The target is a small secreted protein from Diatrypaceae.

Target sequence: MQFNTFTTAVLAALGLAAQAYGVTYELFTDANCQNKLTDLVIDPVSCATPSPGWSSMKLLGPGDDRTVTVYSVNNCGTPSAGSQQYAADYADCLGNFGFVANAAGLF

Starting minibinder: DLRRHFERAEELFDQLAEALQSGGDPEEIARLARELFEELRILKKQNKGISPLAHFVAYLLSVGSITDEERREFREELQRHRREALAAQ

The two are predicted to dock like this:
């Protein structure tokens, strides 16, 4: 298998932003941040697809003025799929997705 | 001013999509992608709902190709956001 050097270079160029860190969330299986599943670091512009899905999440550690998006499907490449957006500096439980989340991105 | 950023994002996406379909120069693709992400960042400050379009662009870059359906989906979503943003003024 070969990764295209062109694709790798383009992805590397996208990572040159001044703020390259991800933001970390605790993920929960219930909608009220009671039953912890795992911690997830969501890196900028990438698509995180942890398994199994989650129904609420809570910021763990410092946030910032970016936007986290959760998706109902396990990819970020379907713009018409159900999604919800939240400020990445909101510290309380986020549990109003309206679906079980299967992917997350930060932008 | 907001109209100008939407128009630029549309133009940049069209150029990026064409480069992806034709096997264009990786440095040109990287430049187009950076410029498109900058316009999307500006637009996202007004509407967080722009964020999925940025992730869609990142996905397309990771695959290295784009279908006609994916081009249509991006354009339709961006134009929907444009209509909503301009109607709110």
């Amino acid at each position: 298998m070969q990764f295209n050097t062109f694709t790798t270079a383009v992805l590397a160029a996208l990572g040159l932003a001044a703020q390259a860190y991800g933001v970390t969330y605790e993920l929960f299986t219930d909608a009220n941040c009671q039953n912890k599943l795992t911690d997830l670091v969501i890196d900028p512009v990438s698509c995180a697809t942890p398994s199994p899905g989650w129904s609420s999440m809570k910021l763990l550690g410092p946030g910032d003025d970016r936007t986290v998006t959760v998706y109902s499907v396990n990819n970020c490449g379907t713009p018409s799929a159900g999604s919800q957006q939240y400020a990445a500096d909101y510290a309380d439980c986020l549990g109003n997705f309206g679906f079980v989340a299967n992917a997350a991105g930060l932008f | 001013d907001l109209r100008r950023h939407f128009e630029r994002a549309e133009e940049l996406f069209d150029q990026l999509a064409e480069a992806l379909q034709s096997g264009g120069d990786p440095e040109e693709i990287a430049r187009l992608a950076r410029e498109l992400f900058e316009e999307l960042r500006i637009l996202k400050k007004q509407n967080k709902g722009i964020s999925p379009l940025a992730h869609f662009v990142a996905y397309l870059l990771s695959v290295g190709s784009i279908t006609d359906e994916e081009r249509r989906e991006f354009r339709e979503e961006l134009q929907r956001h444009r209509r909503e943003a301009l109607a709110a003024q």

All structures and binding outcomes here come from computation rather than experiment.

## Variant 1: position 48

Once K is swapped to Q at position 48, the predicted interaction is badly undermined. In the starting design, our first template, K48 on helix 3 lies against target T67, Q85, Y86 and A87. With glutamine, no reliable complex emerges. Lysine's long hydrocarbon stem may be what matters here, and a shorter amide would replace it poorly.

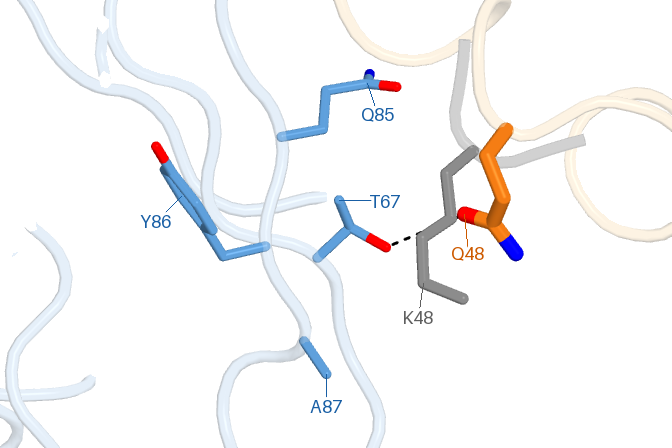
K to Q at position 48, with the old side chain gray, the new one orange, and target T67, Q85, Y86 and A87 blue. Dashes in these pictures mark polar contacts in a single prediction; some don't hold up in repeat predictions, and the text doesn't count them.

## Variant 2: positions 44, 73 and 77

Introducing K to R at position 44, E to P at 73 and E to L at 77 sharply lowers predicted affinity, leaving the binding mode uncertain. Binder K44, on helix 2, rests on the target's terminal F107 and hydrogen bonds to its backbone, while both glutamates only graze target P79. Arginine might disturb that bond, or proline might distort helix 4.

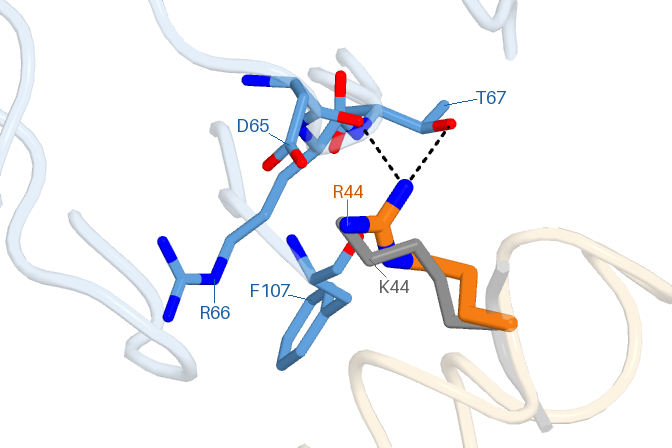
K to R at position 44, near target D65, R66, T67 and F107.

## Variant 3: positions 26, 44 and 55

Here P to E at position 26, K to G at 44 and H to F at 55 greatly lower modelled binding. In the template, P26 touches target F6, K44 holds target F107, and H55 meets target V45, G105 and L106. The variant has no dependable placement. Removing the lysine side chain is a plausible cause, but the swaps cannot be separated.

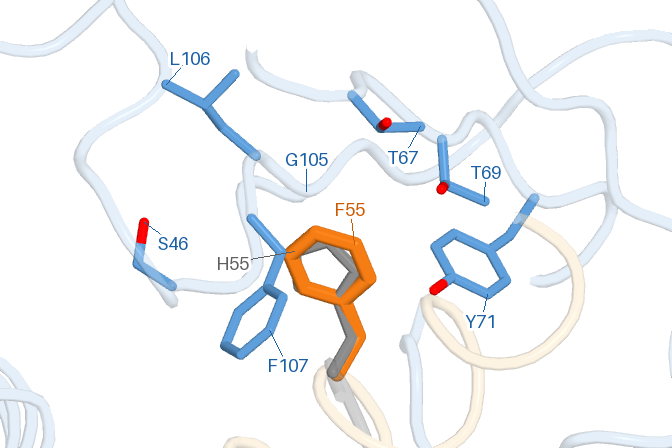
H to F at position 55, near target Y71, G105, L106 and F107.

## Variant 4: position 55

Predicted affinity following H to Q at position 55 turns out lower. Glutamine keeps target V45 and G105 and adds a hydrogen bond to the target's S46 backbone, but loses L106. Elsewhere, binder S51 gains target T67 and binder F37 loses target V45. The new bond apparently does not repay the lost packing.

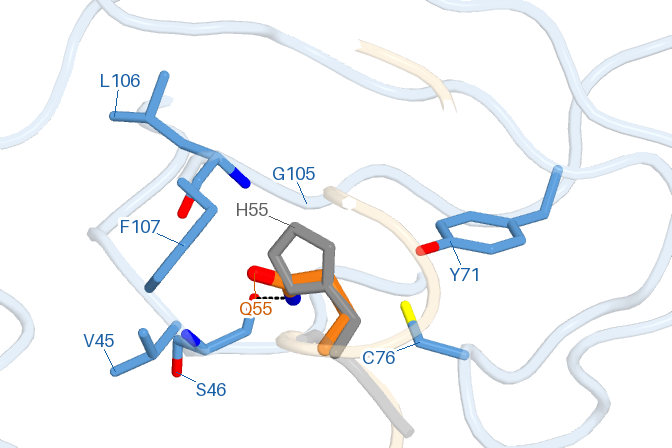
H to Q at position 55, near target V45, S46, G105 and L106.

## Variant 5: position 48

Once K becomes M at position 48, the predicted interaction is strengthened. Methionine retains target T67, Q85 and Y86 while giving up A87. Binder K44 gains a hydrogen bond to target T67, and binder H55 reaches target C76. Taken with the glutamine result, this suggests a patch suited to a long, nonpolar side chain, with no need for charge. This variant becomes the template.

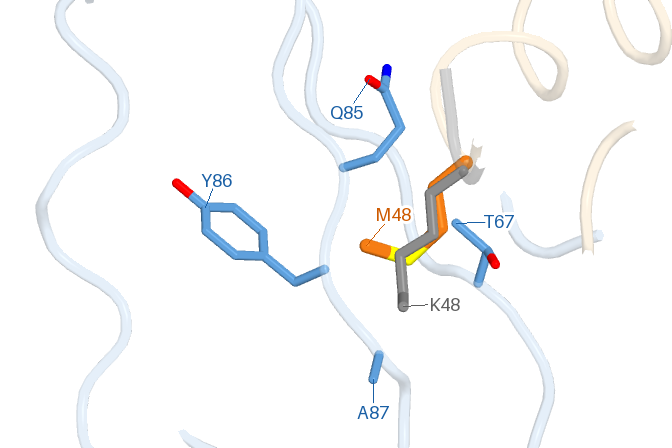
K to M at position 48, beside target T67, Q85, Y86 and A87.

## Variant 6: position 44

Introducing K to E at position 44 greatly lowers expected affinity. Glutamate still touches target T67 and F107 and bonds to T67, but cannot donate lysine's hydrogen bond to the F107 backbone. Binder R41 picks up a bond to that backbone, yet M48 loses target T67, Q85 and Y86. Repulsion from the target's terminal carboxylate may be shifting this edge of the interface.

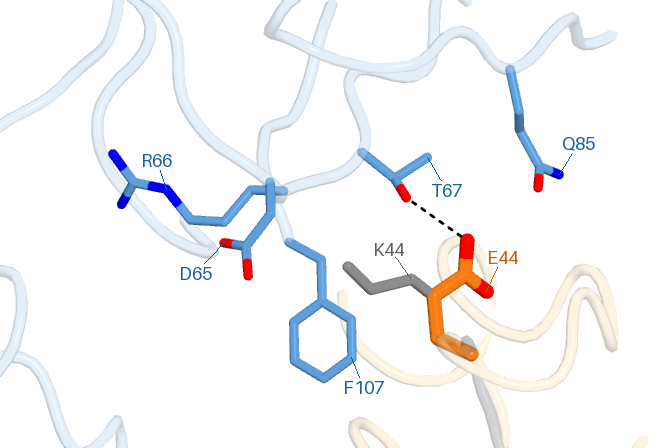
K to E at position 44, near target D65, T67, Q85 and F107.

## Variant 7: positions 52 and 59

Here P to F at position 52 and Y to A at 59 cut predicted binding steeply, and no convincing complex forms. Binder P52 nestles against target Y71 and Q85, and binder Y59 covers target G77. Phenylalanine could crowd the first site while alanine leaves the second bare.

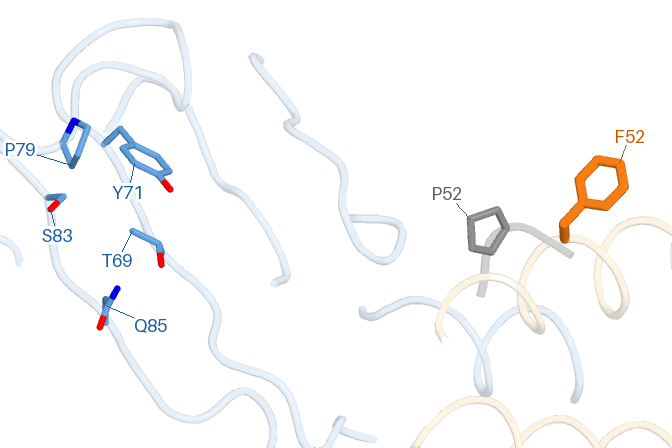
P to F at position 52, near target T69, Y71 and Q85.

## Variant 8: positions 14 and 52

Computed affinity following D to E at position 14 and P to F at 52 turns out far lower, again without a settled binding mode. Binder D14 has no stable target contact and its swap is conservative. Suspicion therefore falls on phenylalanine, shared with the previous variant and probably too bulky for proline's place against target Y71 and Q85.

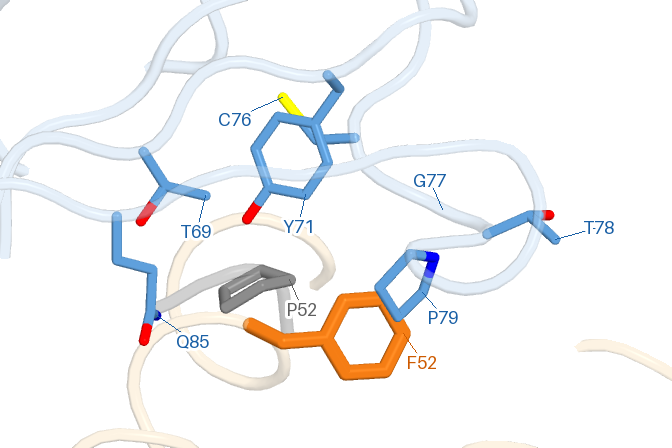
P to F at position 52, near target Y71, G77, P79 and Q85.

## Variant 9: positions 41 and 55

Once R to N at position 41 and H to D at 55 are made, the modelled interaction is strengthened. N41 touches target F107 as arginine did. D55 gives up histidine's contacts with target V45, C76 and L106, keeps G105, and both touches and hydrogen bonds to Y71. Binder S51 and A58 also gain target T67 and V45, respectively.

A short carboxylate is a good partner for a tyrosine hydroxyl, which may explain the gain, although neither swap is tested alone. Both join M48 in the template.

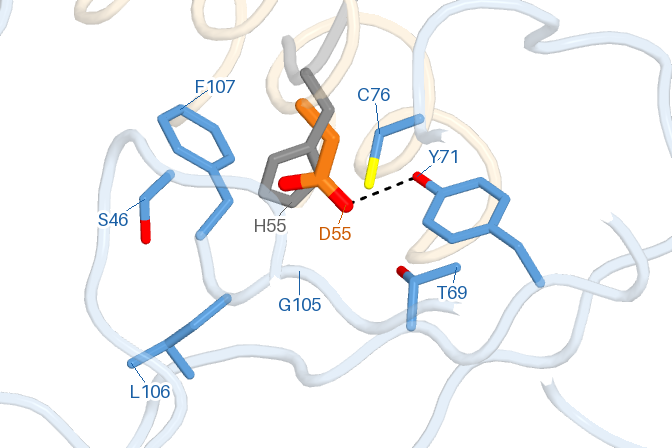
H to D at position 55, near target Y71, C76, G105 and L106.

## Variant 10: positions 33, 55 and 56

Introducing A to Y at position 33, D to Y at 55 and F to M at 56 markedly lowers predicted affinity, with no trustworthy placement. In the template, A33 skims target A13, D55 bonds to target Y71, and F56 lies over target loop residues G77 and P79. Added bulk, loss of aspartate's bond and loss of the flat ring against the loop could each contribute.

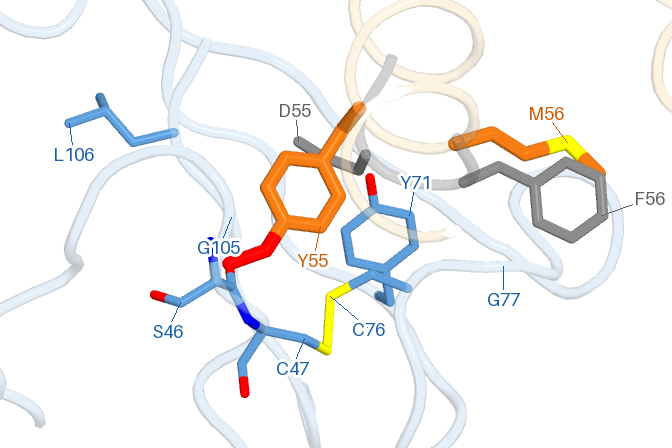
D to Y at position 55 and F to M at 56, near target Y71, C76, G77 and G105.

## Variant 11: position 51

Here S to P at position 51 lowers computed binding severely. Proline keeps target T67 and adds F107, while binder M48 gains a backbone hydrogen bond to target Q85 and binder Y59 reaches target N75. However, binder N41 loses target F107, and both K44 and M48 lose their packing against target T67. A second proline beside P52 may reshape this part of helix 3 at the expense of more valuable contacts.

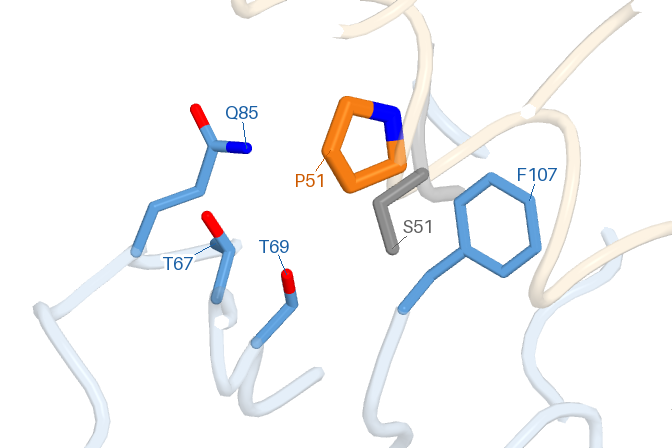
S to P at position 51, near target T67, T69, Q85 and F107.

## Variant 12: positions 51 and 77

Predicted affinity following S to K at position 51 and E to Y at 77 turns out much lower, and the complex is poorly defined. Binder S51 sits against target T67, whereas E77 merely brushes target P79 and S80. Lysine probably lacks room where serine fits, though the tyrosine may share the blame.

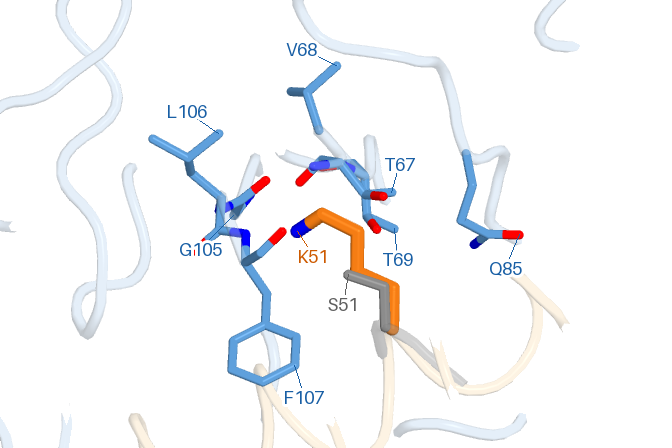
S to K at position 51, overlaid on the template's pose, with target T67, T69, Q85 and F107.

## Variant 13: positions 20 and 37

Once L to I at position 20 and F to E at 37 are made, the predicted interaction is heavily undermined, with no clear docking arrangement. Binder L20 contacts target F6, and binder F37 contacts target A13 and F107. Putting a charge among those nonpolar groups seems more costly than exchanging leucine for its isomer.

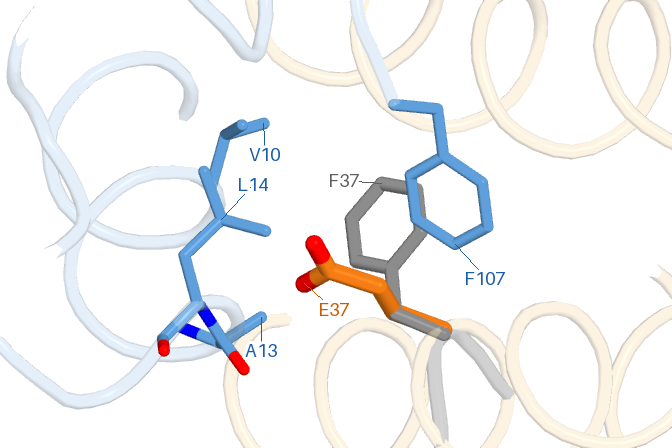
F to E at position 37, overlaid on the template's pose, with target V10, A13, L14 and F107.

## Variant 14: positions 33, 48 and 51

Introducing A to M at position 33, M to S at 48 and S to T at 51 drastically lowers expected affinity, and the binder cannot be placed reliably. Serine is probably too short and polar to replace methionine across target T67, Q85 and Y86. Extra bulk at 33, near target A13, or at 51, against target T67, may also hurt.

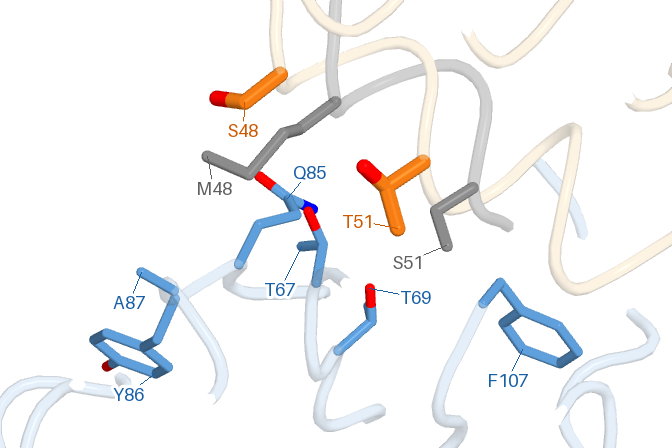
S to T at position 51 and M to S at 48, near target T67, Q85, Y86 and F107.

## Variant 15: positions 26, 51 and 63

Here P to E at position 26, S to A at 51 and V to T at 63 raise predicted binding. A51 keeps serine's contact with target T67. Where P26 rested on target T5, E26 only grazes target F6, and binder L20 loses F6. Position 63 makes no lasting contact either way.

The contacts do not explain the gain, although alanine's small size and helix preference may help. All three swaps enter the template.

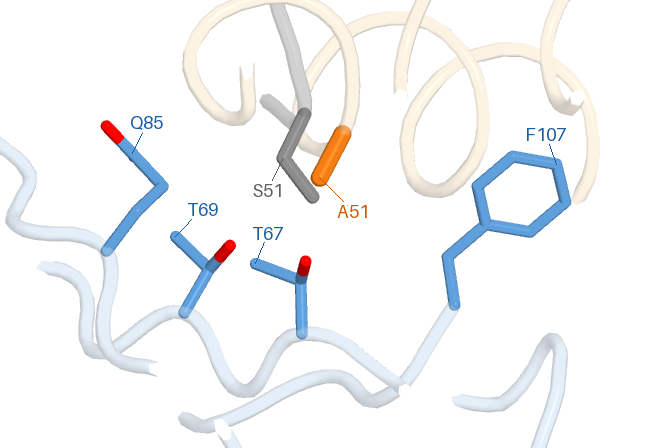
S to A at position 51, near target T67, T69, Q85 and F107.

## Variant 16: positions 40, 58 and 64

Modelled affinity following L to F at position 40, A to R at 58 and G to E at 64 turns out far lower, with no credible complex. Binder L40 touches target F107 and A58 just reaches target V45, so larger side chains could clash at either site. Binder G64 has no consistent target contact, but its loop may need glycine's flexibility.

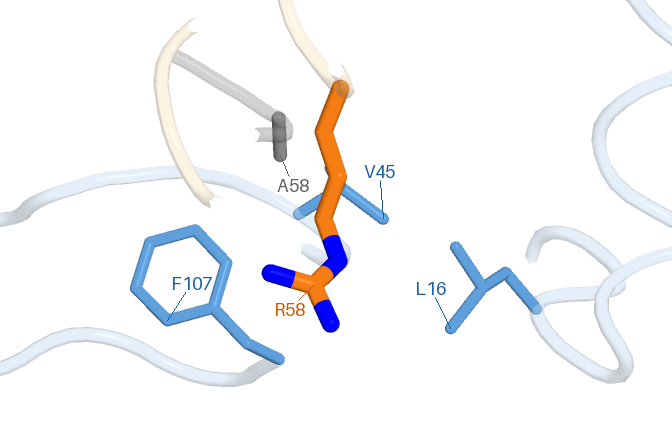
A to R at position 58, near target L16, V45 and F107.

## The best design and what the target wants

Variant 15 is the best overall, predicted to bind far better than the start. It carries E26, N41, M48, A51, D55 and T63.

Final sequence: DLRRHFERAEELFDQLAEALQSGGDEEEIARLARELFEELNILKKQNMGIAPLADFVAYLLSTGSITDEERREFREELQRHRREALAAQ

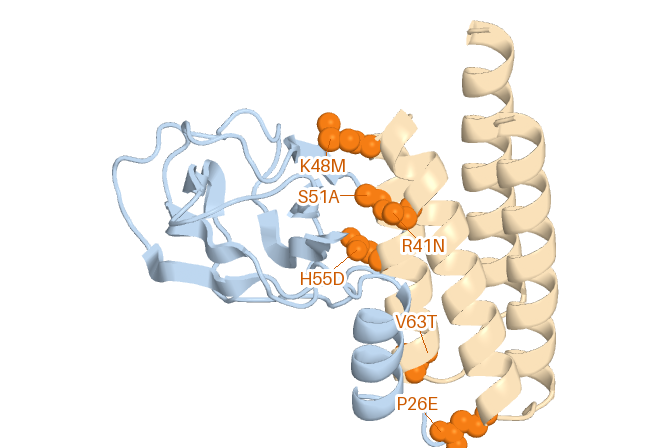
The final complex, with the target pale blue, the binder pale orange, and side chains that differ from the start as orange spheres.

The predictions favor an interface carried by binder helices 2 and 3. Target F107 is surrounded by nonpolar F37, L40 and A54 from the binder, with N41 alongside and K44 donating a hydrogen bond to its backbone. Along helix 3, they favor a long nonpolar side chain at 48 against target T67 and Q85, a small residue at 51, and compact proline at 52. Aspartate at 55, tested together with N41, pairs with target Y71, while binder aromatics F56 and Y59 cover the target loop around G77.

The clearest things to avoid, from single swaps, are glutamate at 44, glutamine at 48 or 55, and proline at 51. With less certainty, the combined swaps argue against charge at 37, a short polar residue at 48, and bulky replacements at 51, 52, 55 or 58.